# Recognizing an acidic surface on a DUF5615 domain

This site on a DUF5615 domain-containing protein from Halobacteriales mixes acidic loops and helices with strands bearing aromatic side chains. A binder must cover the nonpolar patches while compensating polar groups for the water they lose. Here the binder is an antibody Fv, numbered sequentially along each chain.

Target: MKLLCDEHVPPAVANALRGEGIDAASLSEELGSGTKDTDLLDYAAKREYIILTNDTDFVGETGHAGILYYDDQQVSPRELAGAIRNVDDRLPDEELVDRTLFVPDGWV

Starting design: VH: EVQLQQSGPELVKPGASVKISCKASGYTFTKSFLHWVKQSHGKSLEWVGYTVLGIDKTGYNQKFKSKATLTLDNSSRTAYMELRSLTSEDSAVYYCVRTPQGAIFSEFGYWGQGTTLTVSS VL: DIKMTQSPSSMYASLGERVTITCKASQGIRKFLSWFQQKPGKSPKTLIYRASNLADGVPSRFSGSGSGQDYSLTISSLEYEDMGIYYCLQDAKDPLTFGAGTKLELK

Structure prediction before any mutation:
Amino acid sequence: MKLLCDEHVPPAVANALRGEGIDAASLSEELGSGTKDTDLLDYAAKREYIILTNDTDFVGETGHAGILYYDDQQVSPRELAGAIRNVDDRLPDEELVDRTLFVPDGWV
Amino acid sequence: EVQLQQSGPELVKPGASVKISCKASGYTFTKSFLHWVKQSHGKSLEWVGYTVLGIDKTGYNQKFKSKATLTLDNSSRTAYMELRSLTSEDSAVYYCVRTPQGAIFSEFGYWGQGTTLTVSS
Amino acid sequence: DIKMTQSPSSMYASLGERVTITCKASQGIRKFLSWFQQKPGKSPKTLIYRASNLADGVPSRFSGSGSGQDYSLTISSLEYEDMGIYYCLQDAKDPLTFGAGTKLELK
Repeated sequence: MKLLCDEHVPPAVANALRGEGIDAASLSEELGSGTKDTDLLDYAAKREYIILTNDTDFVGETGHAGILYYDDQQVSPRELAGAIRNVDDRLPDEELVDRTLFVPDGWV
Repeated sequence: EVQLQQSGPELVKPGASVKISCKASGYTFTKSFLHWVKQSHGKSLEWVGYTVLGIDKTGYNQKFKSKATLTLDNSSRTAYMELRSLTSEDSAVYYCVRTPQGAIFSEFGYWGQGTTLTVSS
Repeated sequence: DIKMTQSPSSMYASLGERVTITCKASQGIRKFLSWFQQKPGKSPKTLIYRASNLADGVPSRFSGSGSGQDYSLTISSLEYEDMGIYYCLQDAKDPLTFGAGTKLELK
């Protein structure tokens, strides 16, 4: 699984993901600040990045390799990273294409 | 356990509007897709669209976009489908359907009991 | 729109018989297919999701298989409670579309 963390994802989450052995990249490190949502979707799709985001605008959208949505109010970096590890262990990446998956609940 | 309680049957005249409700109960109000499905006599099921519980985001089957308006009241944990300019073709049983928490879009886990709509002159 | 063709439209089967119901999609759907059972006067009940995964609380005599355009639901040994109408659903492409249903009746 290759994850692209949007600019609102805390660094602690990205670090926890890497600690679980997940290839996690940061949007700000890849593209810089001010990237539009449509450009993010295009960038992620071309590189087969699954997007990790708390932005509701992505939920239910298509034309991407997958959306993992989390709620700011329930962010535990370890719990979120563990849940995403469980997703990666249980689902082939092709099953996430054009799909939104809510994490961490249901994957702990 | 998740339960979806829909509003009762409706008998309405052509040209009117109706608003069908679907209340989620039984535990924490979490994020999941809630779909609306139409079942007509002698026809298969048709997908109307969805709302996302907890976020109030909607999506529509283009066939129903001019017919249906999907809304969510998060404070009462109630989803609504309004059907407008009713004709006899709108007579059907309408279901709300929730995906389980953490499920992929197609995992229709919990169905409401259905709301029968009869449009007659 | 992706057209879902279920076969047969209806069938009779005996208790203990192996039953197979099929759905054919008009294009590949990447295993994004669910199966539902509907008994008279009741809401549909989910049996199978993502082509082959058994939903919670569904008896192990139910199974699903298939890929690409061709999918099946199998009941390994028919029980009296299995009578009803069975539907498939694809969600690979908007709009989501259902099969017309297969009515399963006991001999």

All structures and changes in binding are predictions, not measurements. Each candidate is compared with the running best, initially the starting design.

## 1. VH Q101N, VL F32Y

VH Q101 grazes target D105 and G106, while VL F32 packs against target E95 and R99. With these mutations, the binder is predicted to bind about as tightly, so neither is kept. VH N101 remains peripheral. VL Y32 hydrogen-bonds to the target backbone at E94 and E95, perhaps only repaying the cost of desolvating its hydroxyl.

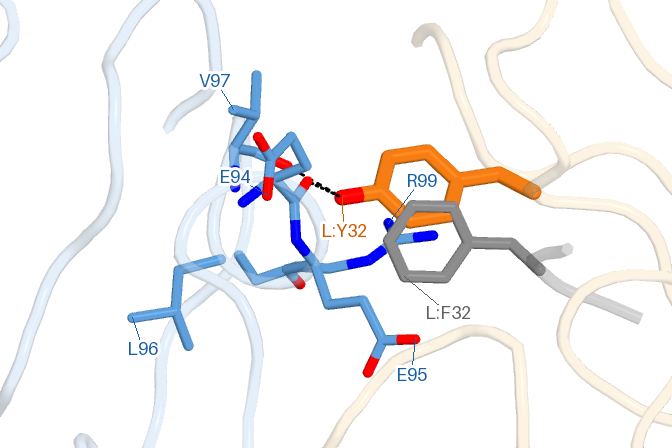
VL F32Y beside target E94, E95 and R99, with the old side chain gray, the new orange and target residues blue. Here and below, any dashes link polar atoms that lie close in one sampled model; some don't hold up in repeat predictions, and the text doesn't count them.

## 2. VH F33I, V52A, K57Y

VH F33 covers target V59, G60, T100 and F102, and VH V52 also meets F102. VH K57 hydrogen-bonds to the target backbone at D57 and V59 and pairs with E61. My guess, from the prediction, is that these mutations greatly weaken binding. No reliable pose emerges; lost packing and lost charge could both contribute.

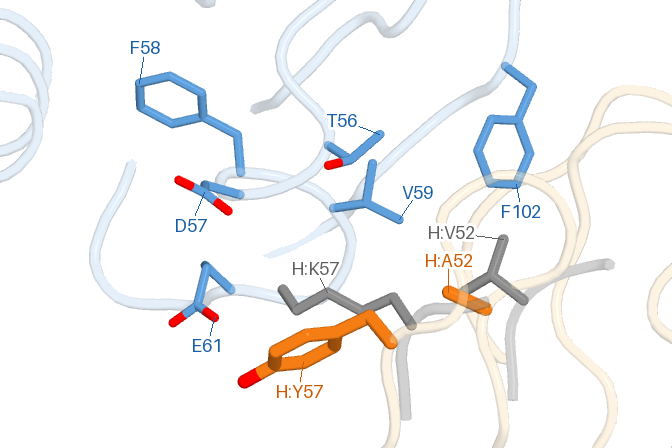
VH K57Y and V52A laid onto the earlier pose, near target D57, V59, E61 and F102.

## 3. VH S32D, F33L, VL D91Y

VH S32 brushes target F102, next to the patch under VH F33. VL D91 holds target R99 by a salt bridge and a backbone hydrogen bond. These mutations, placed in the running best, shift predicted binding very unfavorably. The pose is uncertain, but removing both a ring and a charge pair is plausibly costly.

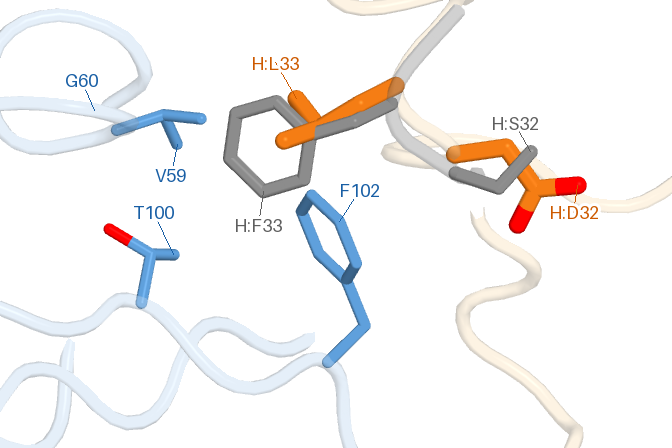
VH F33L and S32D laid onto the earlier pose, near target V59, T100 and F102.

## 4. VH K31N, VL F32Y

VH K31 lies against target Y69, D71 and F102, forming a salt bridge with D71; VL F32 rests on target E95 and R99. Consider this pair, which is expected to worsen binding. No dependable pose results. Since F32Y was tolerated in candidate 1, suspicion falls on the lost lysine.

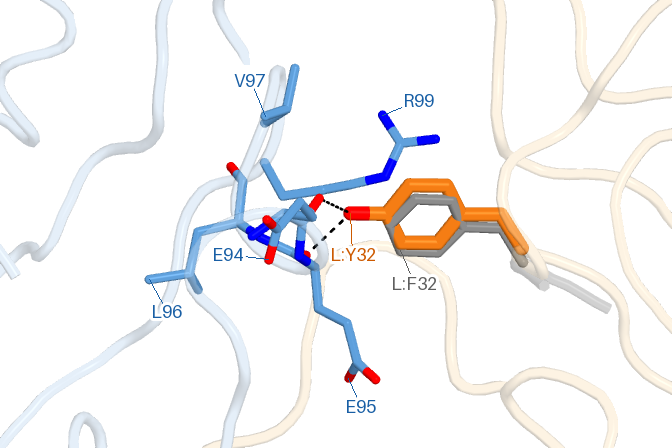
VL F32Y beside target E94, E95 and R99.

## 5. VH F33Y

VH F33 spans target V59, G60, T100 and F102. With F33Y, the binder appears just as tight in the model, and the running best stands. Tyrosine packs only on target F102, while VH K57 loses target E61 and VH I104 loses target R99. Keeping an aromatic ring may suffice, though the contacts do not explain why these losses cost so little.

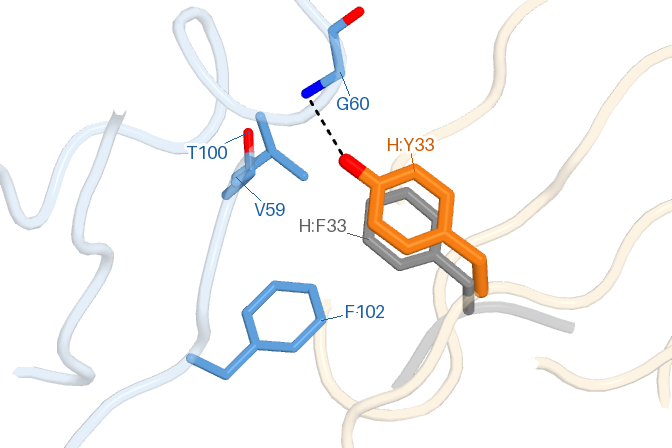
VH F33Y near target V59, G60, T100 and F102.

## 6. VH Q101K, VL D91Y

VH Q101 skims target D105 and G106, and VL D91 pairs with target R99. My guess, following the computation, is that these mutations weaken binding. The geometry is unresolved. Tyrosine cannot balance the arginine's charge, a likely cost, although the added lysine may share responsibility.

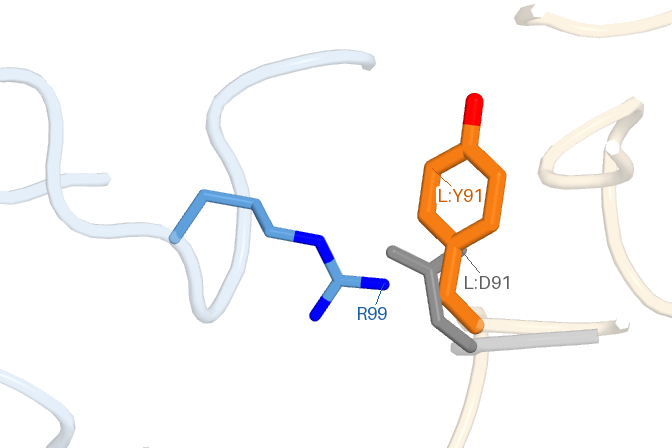
VL D91Y laid onto the earlier pose, beside target R99.

## 7. VH F33I, VL R50K, D91W

VH F33 covers the patch around target F102, while VL R50 and D91 form salt bridges with target E95 and R99, respectively. Placed in the running best, these mutations shift computed binding sharply for the worse. No trustworthy pose is found, and disturbing these contacts together obscures which matters most.

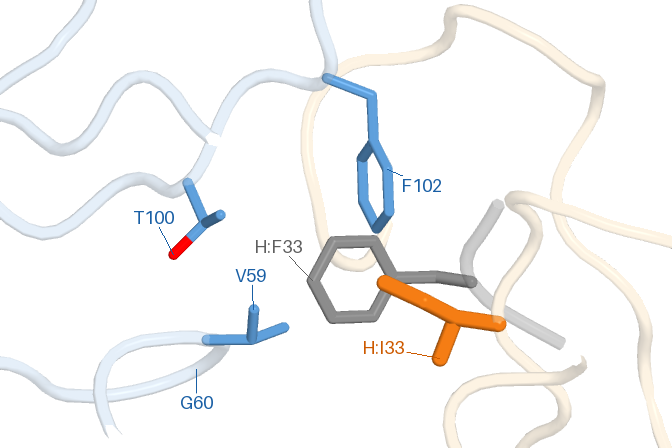
VH F33I near target V59, T100 and F102.

## 8. VH F33M, I104F

VH F33 sits against target V59, G60, T100 and F102, and VH I104 against target R99. Consider this pair, which is predicted to worsen binding. Placement is doubtful. Flexible methionine may replace a flat ring poorly, or the new phenylalanine may crowd its neighbors.

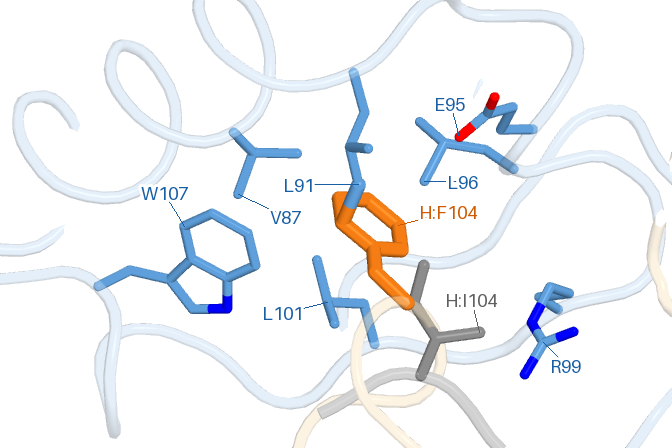
VH I104F near target L91, E95, R99 and L101.

## 9. VH K31S, V52I, VL F32Y

VH K31 pairs with target D71, VH V52 touches target F102, and VL F32 meets target E95 and R99. With these mutations, the modelled binder holds the target far less tightly. It finds no settled pose. Losing the lysine is again a suspect, possibly compounded by isoleucine's extra bulk.

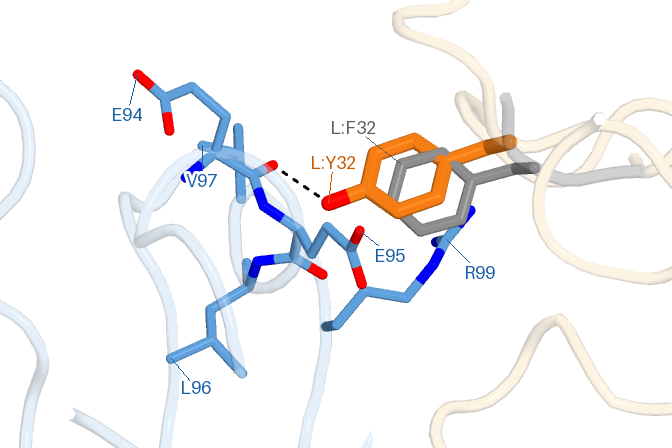
VL F32Y beside target E94, E95 and R99.

## 10. VH F33L

The ring of VH F33 lies across target V59, G60, T100 and F102. My guess, given the prediction, is that F33L alone greatly weakens binding. Though the pose is unreliable, the mutation is isolated. Leucine is also nonpolar, so the patch probably needs a flat aromatic face.

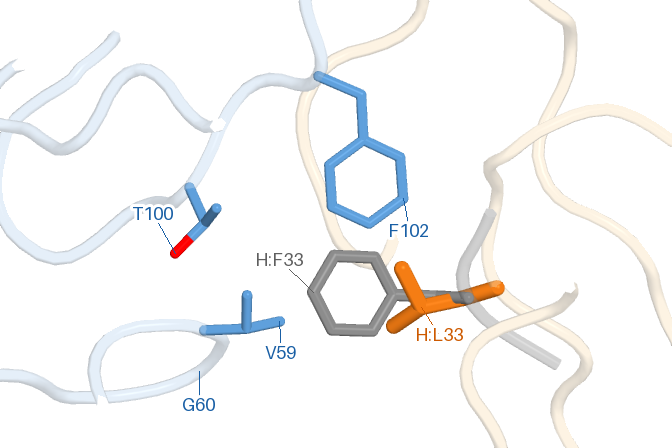
VH F33L near target V59, G60, T100 and F102.

## 11. VH K57R, VL R30N, D91Y

VH K57 engages target D57, V59 and E61; VL R30 and D91 pair with target D98 and R99, respectively. These mutations, placed in the running best, shift predicted binding very unfavorably. No convincing pose appears. Both VL charges vanish, and arginine may not reproduce lysine's bonding geometry.

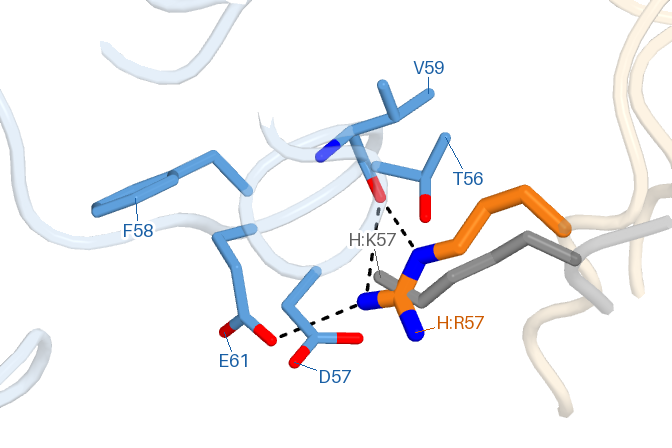
VH K57R near target D57, V59 and E61.

## 12. VH S32G, F33W, G102F

VH S32 grazes target F102, VH F33 packs on it, and VH G102 skirts target L101 and D105 to W107. Consider this set, which is expected to leave binding about the same and is not kept. VH W33 packs on target T100 and F102, consistent with an aromatic preference, while the new phenylalanine finds no steady partner. VH K31 leaves target Y69 and gains a salt bridge with D105.

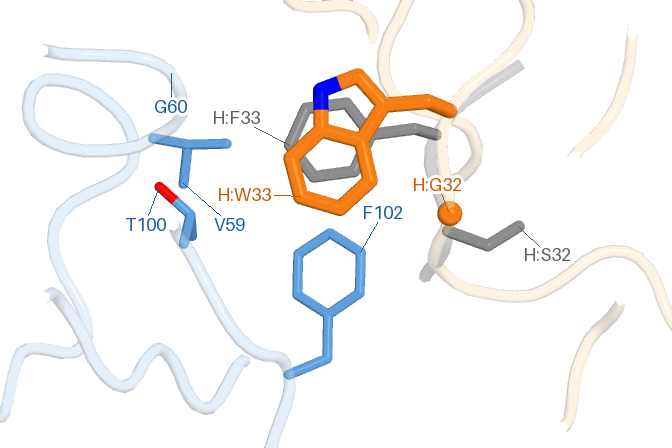
VH F33W and S32G near target V59, T100 and F102.

## 13. VH F29Y

VH F29, in CDR-H1, makes no lasting target contact. With F29Y, the binder is predicted to bind more tightly and becomes the running best. Tyrosine packs on target G106, and VH T30 gains a hydrogen bond to target D105, suggesting that the loop settles closer to the target.

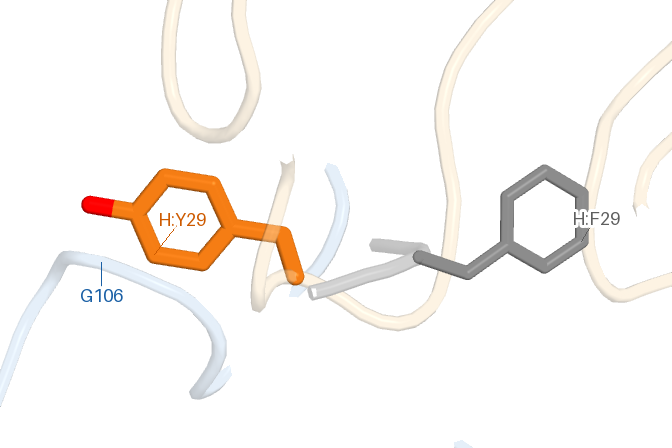
VH F29Y near target G106, with the old binder laid onto the new pose.

## 14. VH I104P, VL F32Y, D94Q

VH I104 now packs on target L91, E95 and R99, VL F32 meets the latter two, and VL D94 brushes target T62. My guess, from the model, is that these mutations strengthen binding; all are carried forward. VH P104 packs on target R99 and L101. VL Y32 hydrogen-bonds to the target backbone at E94, E95 and V97, and VL Q94 at G60. Shedding a negative charge may suit this acidic surface, but no mutation can be credited alone.

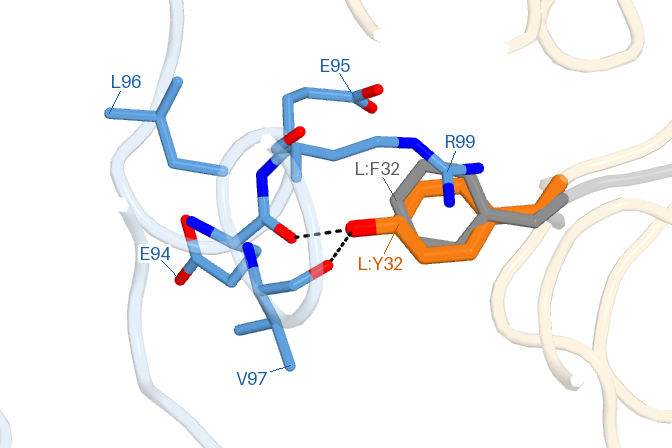
VL F32Y beside target E94, E95, V97 and R99.

## 15. VH Y29A, G102E, VL R30N

By now VH Y29 only grazes target D105, and VL R30 only grazes target E94 and V97. VH G102 makes a backbone hydrogen bond with target W107. Placed in the running best, these mutations shift predicted binding favorably and are kept. VL N30 bonds to the backbone of target E94, and VH K31 gains a backbone bond with target D105. These bonds may outweigh lost packing by VH P104 and VL Y32. VH A29 and E102 add little contact, leaving their roles unexplained.

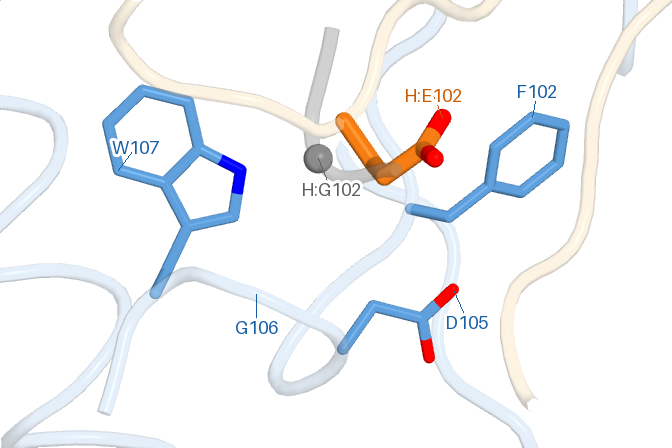
VH G102E near target D105, G106 and W107.

## 16. VH T30F, VL A92P

VH T30 lightly touches target D105, and VL A92 skims target T62, D98 and R99. Consider this pair, which is predicted to improve binding and joins the running best. VH F30 packs on target D105 and G106, and VL P92 on target T62 and D98, which also pairs with VL K93. Fuller packing probably outweighs the lost VH K57 salt bridge to target E61 and VL D91 backbone bond to target R99.

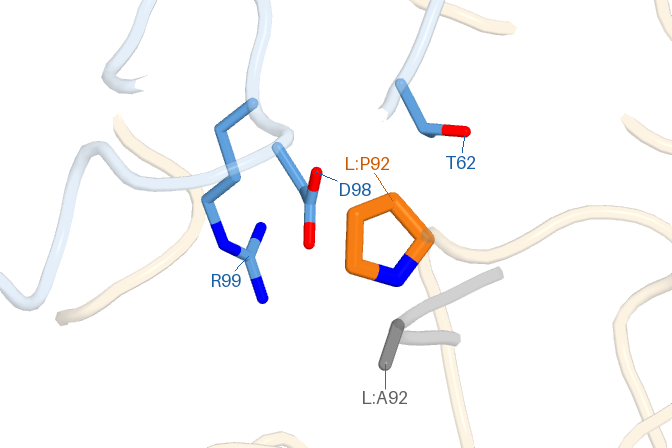
VL A92P near target T62, D98 and R99, with the old binder laid onto the new pose.

## 17. VH E102R

VH E102 just reaches target G106 and W107. With E102R, computed binding is about as tight, so glutamate stays. Arginine makes no stable contact, although VH K57 regains its bonds to target D57 and E61. Charge reversal probably matters little this far from a partner.

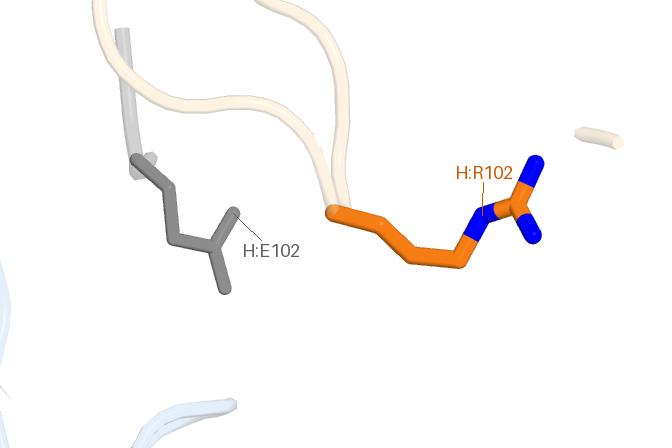
VH E102R, with the old binder laid onto the new pose and no target residue close enough to draw.

## What the target wants

Candidate 16 is the overall best, predicted to bind far better than the start, with a confidently modelled interface. It carries VH F29A, T30F, G102E and I104P, and VL R30N, F32Y, A92P and D94Q.

Final design: VH: EVQLQQSGPELVKPGASVKISCKASGYTAFKSFLHWVKQSHGKSLEWVGYTVLGIDKTGYNQKFKSKATLTLDNSSRTAYMELRSLTSEDSAVYYCVRTPQEAPFSEFGYWGQGTTLTVSS VL: DIKMTQSPSSMYASLGERVTITCKASQGINKYLSWFQQKPGKSPKTLIYRASNLADGVPSRFSGSGSGQDYSLTISSLEYEDMGIYYCLQDPKQPLTFGAGTKLELK

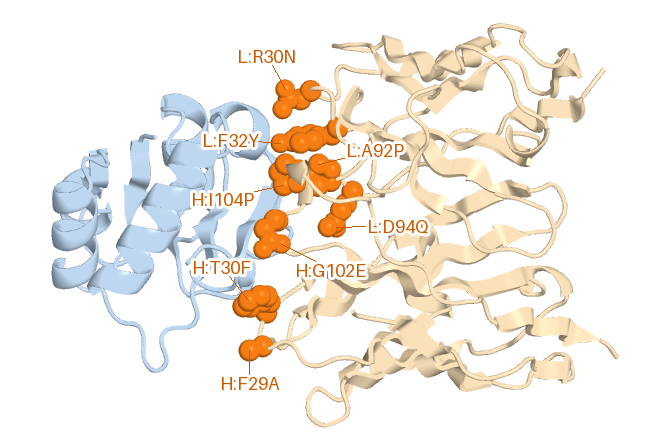
The final complex, with the target pale blue, the binder pale orange and side chains changed from the start as orange spheres.

The predictions favor an aromatic ring at VH 33 over target V59, G60, T100 and F102, flanked by nonpolar VH V52 and I55. Around this core, they favor packing from VH F30 and VL P92, and neutral polar side chains at VL 30, 32 and 94 that bond to the target backbone, although these were gained in combinations.

Positive charge appears useful where it has a partner: VH K31 with target D105, VL R50 with E95 and VL K93 with D98. VH K57 serves the target backbone at T56 and V59. The predictions disfavor leucine at VH 33, and probably other nonaromatic replacements. Less certainly, since neither change was isolated, they disfavor shortening VH K31 or exchanging VL D91 for an aromatic residue.